The binder covers a patch of strands, loops and short helical stretches on a DUF6699 domain-containing protein from Physalacriaceae. It is a minibinder of 63 residues. All structures and binding effects described here are computed predictions rather than measurements.

Target sequence: MPNAAPHPIIAYRIDNSHLNDSRYQAGSAPSACRLHWDMFKDPEYSAYDTSASDSNGKYQYIALARAVDRRLRFIIITCGAFPESWGPIHVENTHNHSVTIHNVLQSIYRYLRVPLTYAEQATLSPKQREMMMRTLFAHPGTASTLNRGHYLGGNHYFGGLTPSLKFTDTYILTLRRSGQAQARG

Starting binder: MKLDLKNYEQKGDKVLLEVLDEDGFPISHVQVTAKKFQELKEDPKKYAAKSKKVEAVIEKIDQ

Edits always refer to the binder, and target residues are identified as such.

## Trial 1

Problem. The starting design has no reliable pose, so its contacts are unknown. What happens with Glu9Tyr in the first strand and Ser51Phe in the second helix?

Solution. Predicted binding is weaker. The pose remains uncertain, leaving no contacts to explain why.

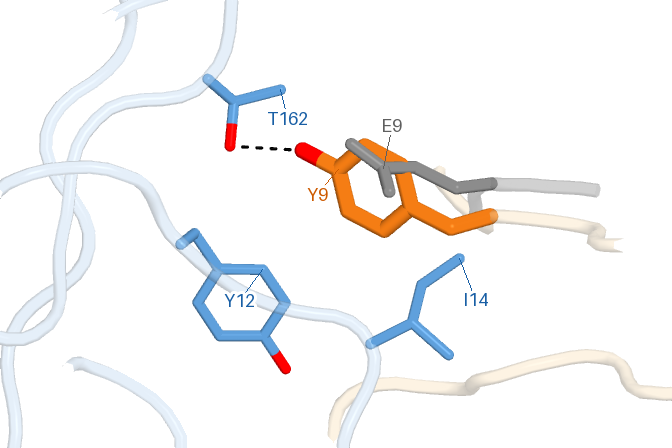
Glu9Tyr near target Tyr12, Ile14 and Thr162, with the old binder laid onto the new pose (old side chain gray, new orange, target blue). Only one of the repeated predictions is pictured each time, with dashes for its possible hydrogen bonds; a bond that most other predictions lack is treated as absent in the text.

## Trial 2

Problem. How does the start respond to Glu18Tyr in the second strand and Lys53Gln in the second helix?

Solution. Removing these two charges gives weaker predicted binding, again without an interpretable pose.

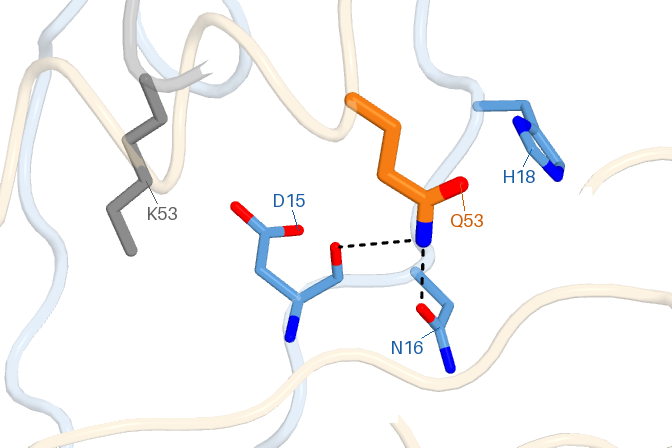
Lys53Gln near target Asp15, Asn16 and His18, with the old binder laid onto the new pose.

## Trial 3

Problem. Leu16Glu adds a charge to the second strand, while Lys36Leu removes one from the first helix. Does this help?

Solution. Binding is predicted to be weaker, and no dependable pose emerges. The start remains the best design so far.

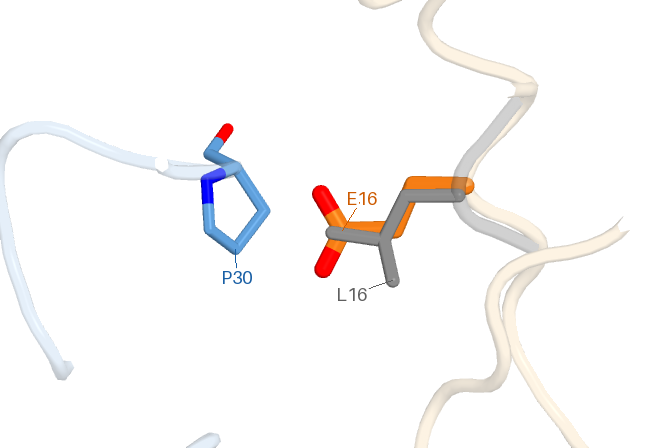
Leu16Glu near target Pro30, with the old binder laid onto the new pose.

## Trial 4

Problem. His29Asn replaces a ring in the third strand with a small amide. What follows?

Solution. Predicted binding is far stronger, and a defined pose appears. Asn29 rests against target Tyr12 and Thr162 and hydrogen-bonds to target Thr162 and Thr174. A compact group that both donates and accepts hydrogen bonds probably suits these two hydroxyl-bearing residues. The edit is kept.

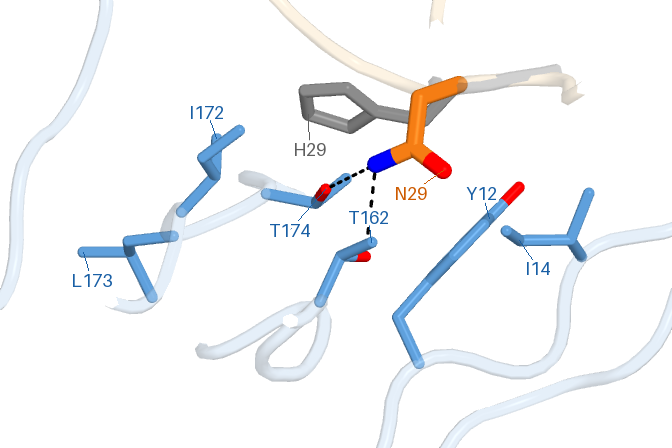
His29Asn among target Tyr12, Ile14, Thr162, Ile172, Leu173 and Thr174.

## Trial 5

Problem. Neither Leu17 in the second strand nor Asp62 in the second helix touches the target consistently. Do Leu17Ile and Asp62Asn matter?

Solution. They make predicted binding stronger, and both are carried forward. The pose shifts, with Asn62 grazing target Arg176 and Ile17 making no lasting contact. So little contact does not explain the gain.

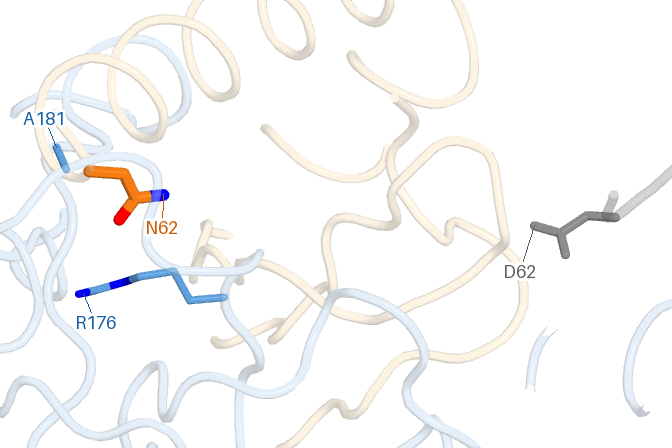
Asp62Asn near target Arg176 and Ala181, with the old binder laid onto the new pose.

## Trial 6

Problem. Pro26, in a loop, lies against target Gly80, Ala81 and Leu175, and shares a backbone-to-backbone hydrogen bond with that leucine. What does Pro26Met do?

Solution. Predicted binding becomes far weaker and the pose uncertain. Proline's rigid ring may hold the loop in shape for the backbone bond, which flexible methionine would do less well.

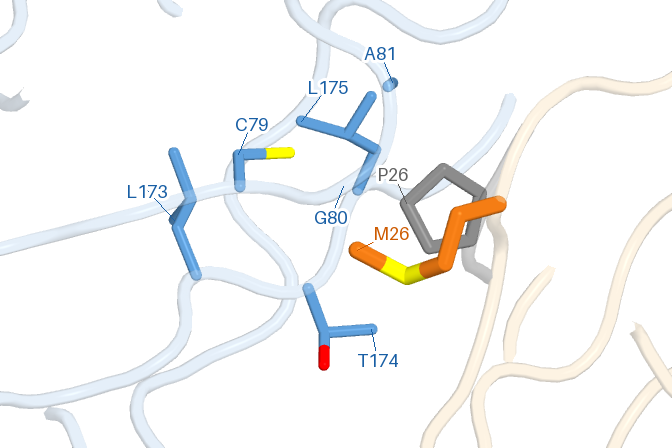
Pro26Met beside target Cys79, Gly80, Ala81, Leu173, Thr174 and Leu175.

## Trial 7

Problem. Asn62 only brushes target Arg176. What is the effect of reverting it with Asn62Asp?

Solution. Predicted binding is essentially unchanged. The pose shifts and Asp62 has no persistent contact. This suggests that Ile17 supplied the gain in trial 5, perhaps indirectly through the strand's shape. The best design so far keeps Asn62.

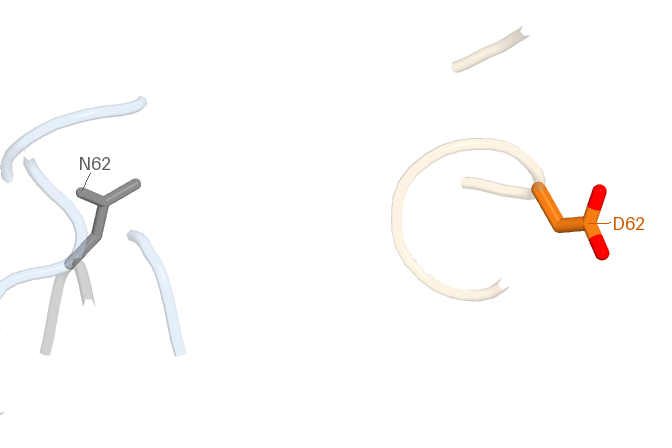
Asn62Asp, with the old binder laid onto the new pose and no target residue close enough to draw.

## Trial 8

Problem. Glu9 lies against target Ser164 and Lys166, hydrogen-bonding to that serine and the backbone of target Leu165. Leu16 nestles against target Thr162 and Leu165. What if Glu9Asp and Leu16Val shorten both?

Solution. The result is far weaker predicted binding, with no trustworthy pose. Either side chain may now fall short of its partners, but their effects cannot be separated.

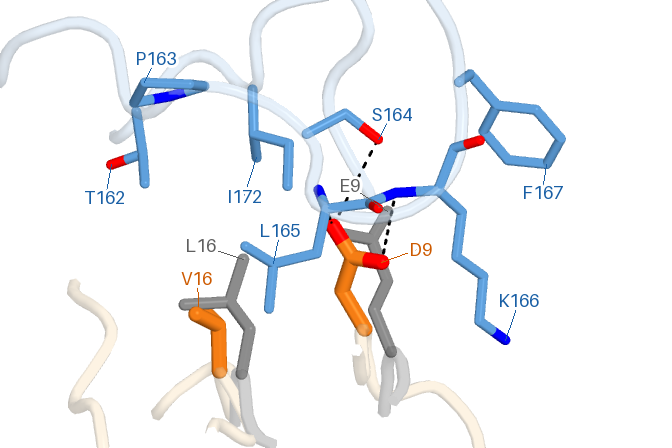
Glu9Asp and Leu16Val beside target residues Thr162 through Phe167 and Ile172.

## Trial 9

Problem. Asn29 hydrogen-bonds to target Thr162 and Thr174, while Val54 in the second helix skims target Leu19. How do Asn29Asp and Val54Met fare?

Solution. Binding is predicted to be far weaker, and the pose is unresolved. Aspartate keeps asparagine's shape but swaps its donor group for a charge, which may suit the threonines poorly. The larger Met54 could also contribute.

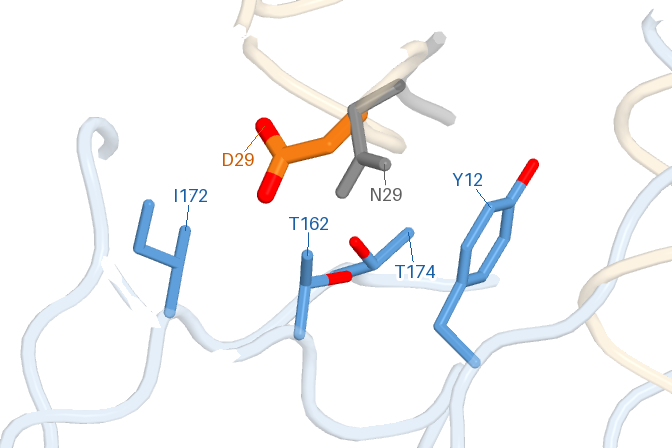
Asn29Asp near target Tyr12, Thr162, Ile172 and Thr174, with the variant laid onto the earlier pose.

## Trial 10

Problem. Along the strand from Asn29 and its threonine partners, Gln31 lightly touches target Asn16, Asn20 and Leu165. What comes of making both hydrophobic with Asn29Leu and Gln31Leu?

Solution. Predicted binding is far weaker, with no settled pose. Leucine's side chain cannot replace Asn29's hydrogen bonds, a plausible cause, although Gln31Leu may share responsibility.

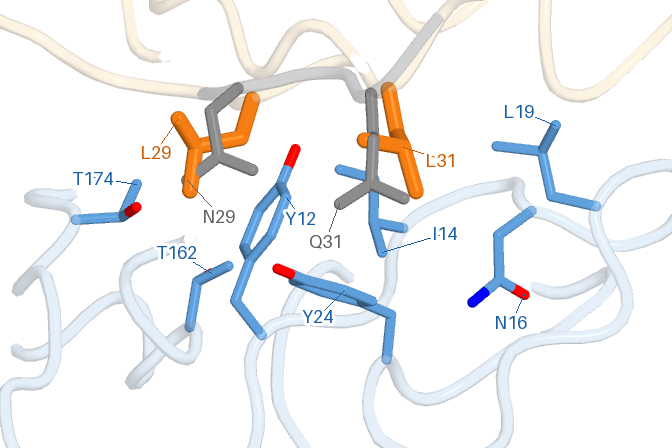
Asn29Leu and Gln31Leu near target Tyr12, Ile14, Asn16, Leu19, Tyr24, Thr162 and Thr174.

## Trial 11

Problem. Glu9Lys reverses the charge of the residue that meets target Ser164, Leu165 and Lys166. What is the consequence?

Solution. This edit alone makes predicted binding far weaker and leaves the pose in doubt. Lysine's amine cannot accept hydrogen bonds as glutamate does, and target Lys166 may repel it.

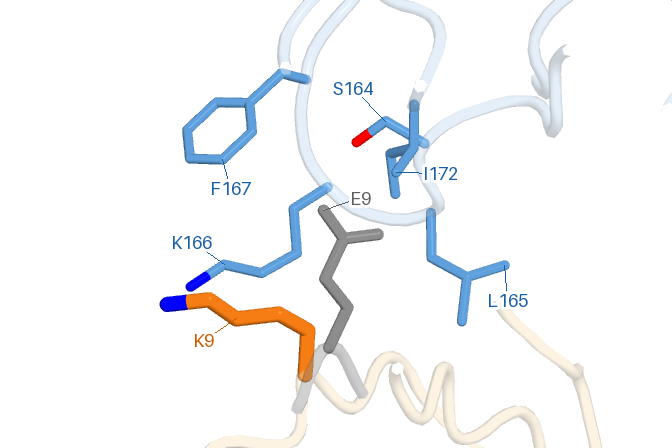
Glu9Lys near target Ser164, Leu165, Lys166, Phe167 and Ile172, with the variant laid onto the earlier pose.

## Trial 12

Problem. In the second helix, Lys50 has no regular target contact and Val57 leans on target Ile14. What do Lys50Tyr and Val57Ile bring?

Solution. Far stronger predicted binding makes this the best design so far. Ile57 reaches target Leu19 as well as Ile14, and Tyr50 just touches target Asn16. Isoleucine's extra carbon plausibly fills out a hydrophobic contact, though neither edit is tested alone.

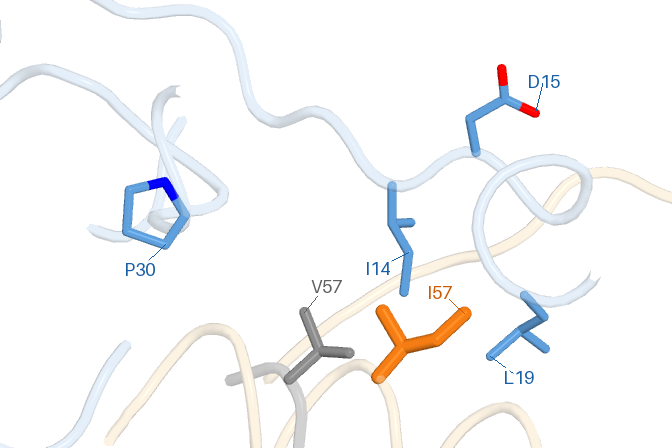
Val57Ile near target Ile14, Asp15, Leu19 and Pro30.

## Trial 13

Problem. Leu16 sits against target Thr162 and Leu165, and Asn62 grazes target Arg176. How does Leu16Phe perform together with Asn62Asp?

Solution. Predicted binding is weaker. Phe16 keeps leucine's partners and adds target Ile172, while Asp62 brushes target Pro30, Ala32 and Arg176. Binder Glu22 gains a salt bridge to target Arg177, and binder Asn29 and Val30 gain contacts with target Asn16. However, Asn29 stops packing against target Thr162, and Ile57 loses target Ile14. Since Asn62Asp made little difference earlier, the bulky ring is the likelier cause, perhaps by displacing other contacts.

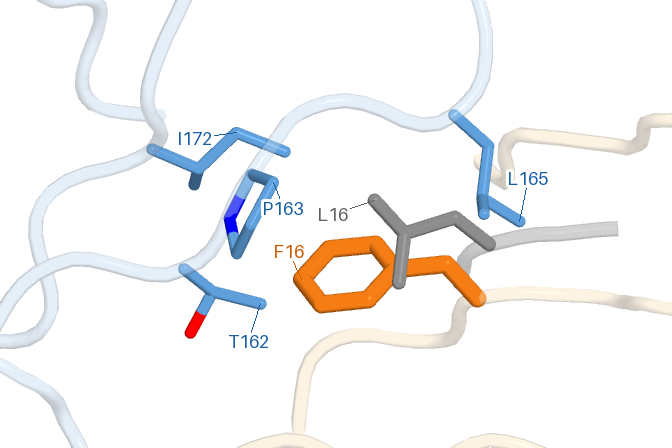
Leu16Phe beside target Thr162, Pro163, Leu165 and Ile172.

## Trial 14

Problem. Ser28 in the third strand touches and hydrogen-bonds to target Tyr12, while Leu16 meets target Thr162 and Leu165. What follows from Leu16Thr and Ser28Asn?

Solution. The pair gives far weaker predicted binding. Thr16 only skims target Leu165, whereas Asn28 keeps serine's contacts and adds target Thr174. Binder Asn29 gains a backbone hydrogen bond with target Tyr12, and binder Ile61 reaches target Ile14, but Phe25 and Pro26 both stop packing against target Leu175. Lost hydrophobic contact probably outweighs the additions, and either edit could be responsible.

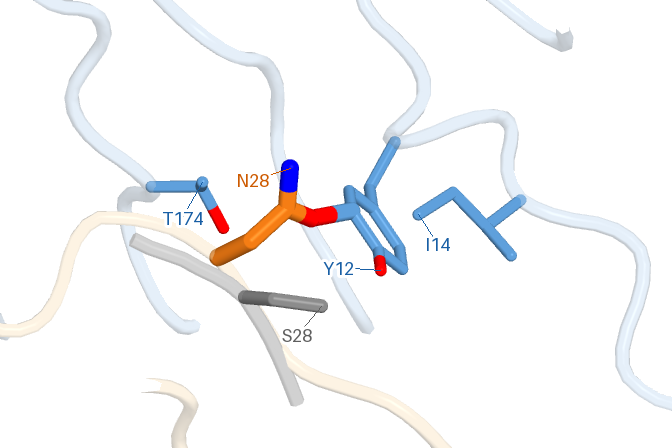
Ser28Asn near target Tyr12, Ile14 and Thr174.

## Trial 15

Problem. Glu9 and Leu16 both meet the target stretch from Thr162 to Lys166. What happens with Glu9Thr and Leu16Phe?

Solution. Predicted binding is far weaker, and no clear pose survives. Phe16 still allowed a pose in trial 13, which points toward Thr9, probably too short to replace glutamate's hydrogen bonds.

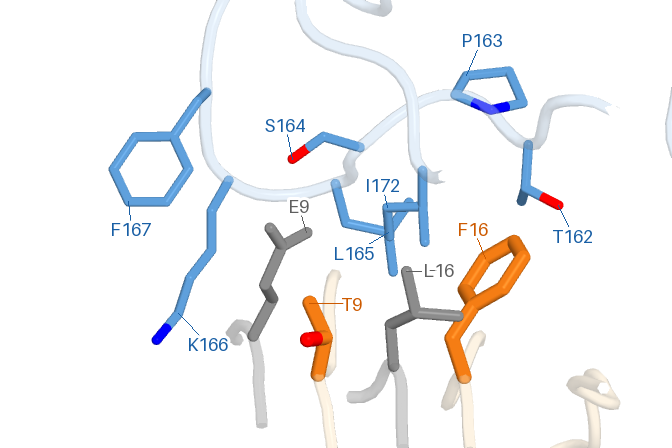
Glu9Thr and Leu16Phe beside target residues Thr162 through Phe167 and Ile172.

## What the target wants

The overall best design comes from trial 12 and carries Leu17Ile, His29Asn, Lys50Tyr, Val57Ile and Asp62Asn. Its modelled interface is confident, and its predicted binding is far stronger than the start's.

Final binder: MKLDLKNYEQKGDKVLIEVLDEDGFPISNVQVTAKKFQELKEDPKKYAAYSKKVEAIIEKINQ

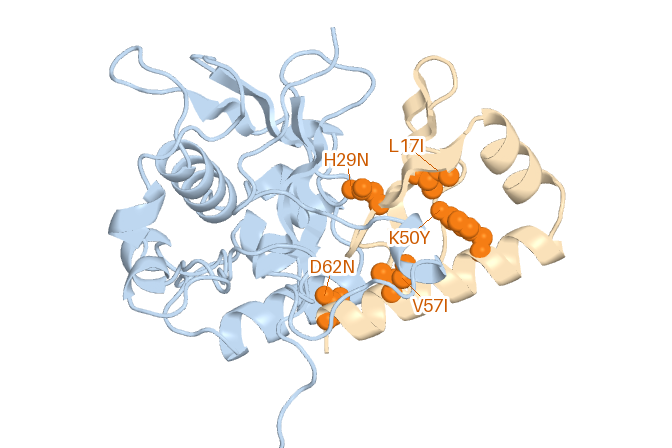
The final complex, with the target pale blue, the binder pale orange and side chains that differ from the start as orange spheres.

The predictions favor a small neutral amide at binder position 29 for target Thr162 and Thr174, glutamate at 9 for target Ser164 through Lys166, and proline at 26 against target Gly80, Ala81 and Leu175. With less certainty, since they changed only in pairs, they favor leucine at 16 against target Leu165, serine at 28 beside target Tyr12, and isoleucine at 57 against target Ile14 and Leu19, accompanied by Tyr50.

Several modelled contacts come from unedited binder residues. Asp21 forms a salt bridge with target Arg177, Phe25 lies against target Ala81, Leu152, Asn155 and Leu175, Lys11 and Lys14 meet target Leu165, and Ile61 covers target Pro30 through Ala32.

Position 62 appears to accept asparagine or aspartate. The predictions argue against lysine at 9 and methionine at 26 and, more tentatively, against shortening Glu9, resizing Leu16, or making position 29 acidic or hydrophobic.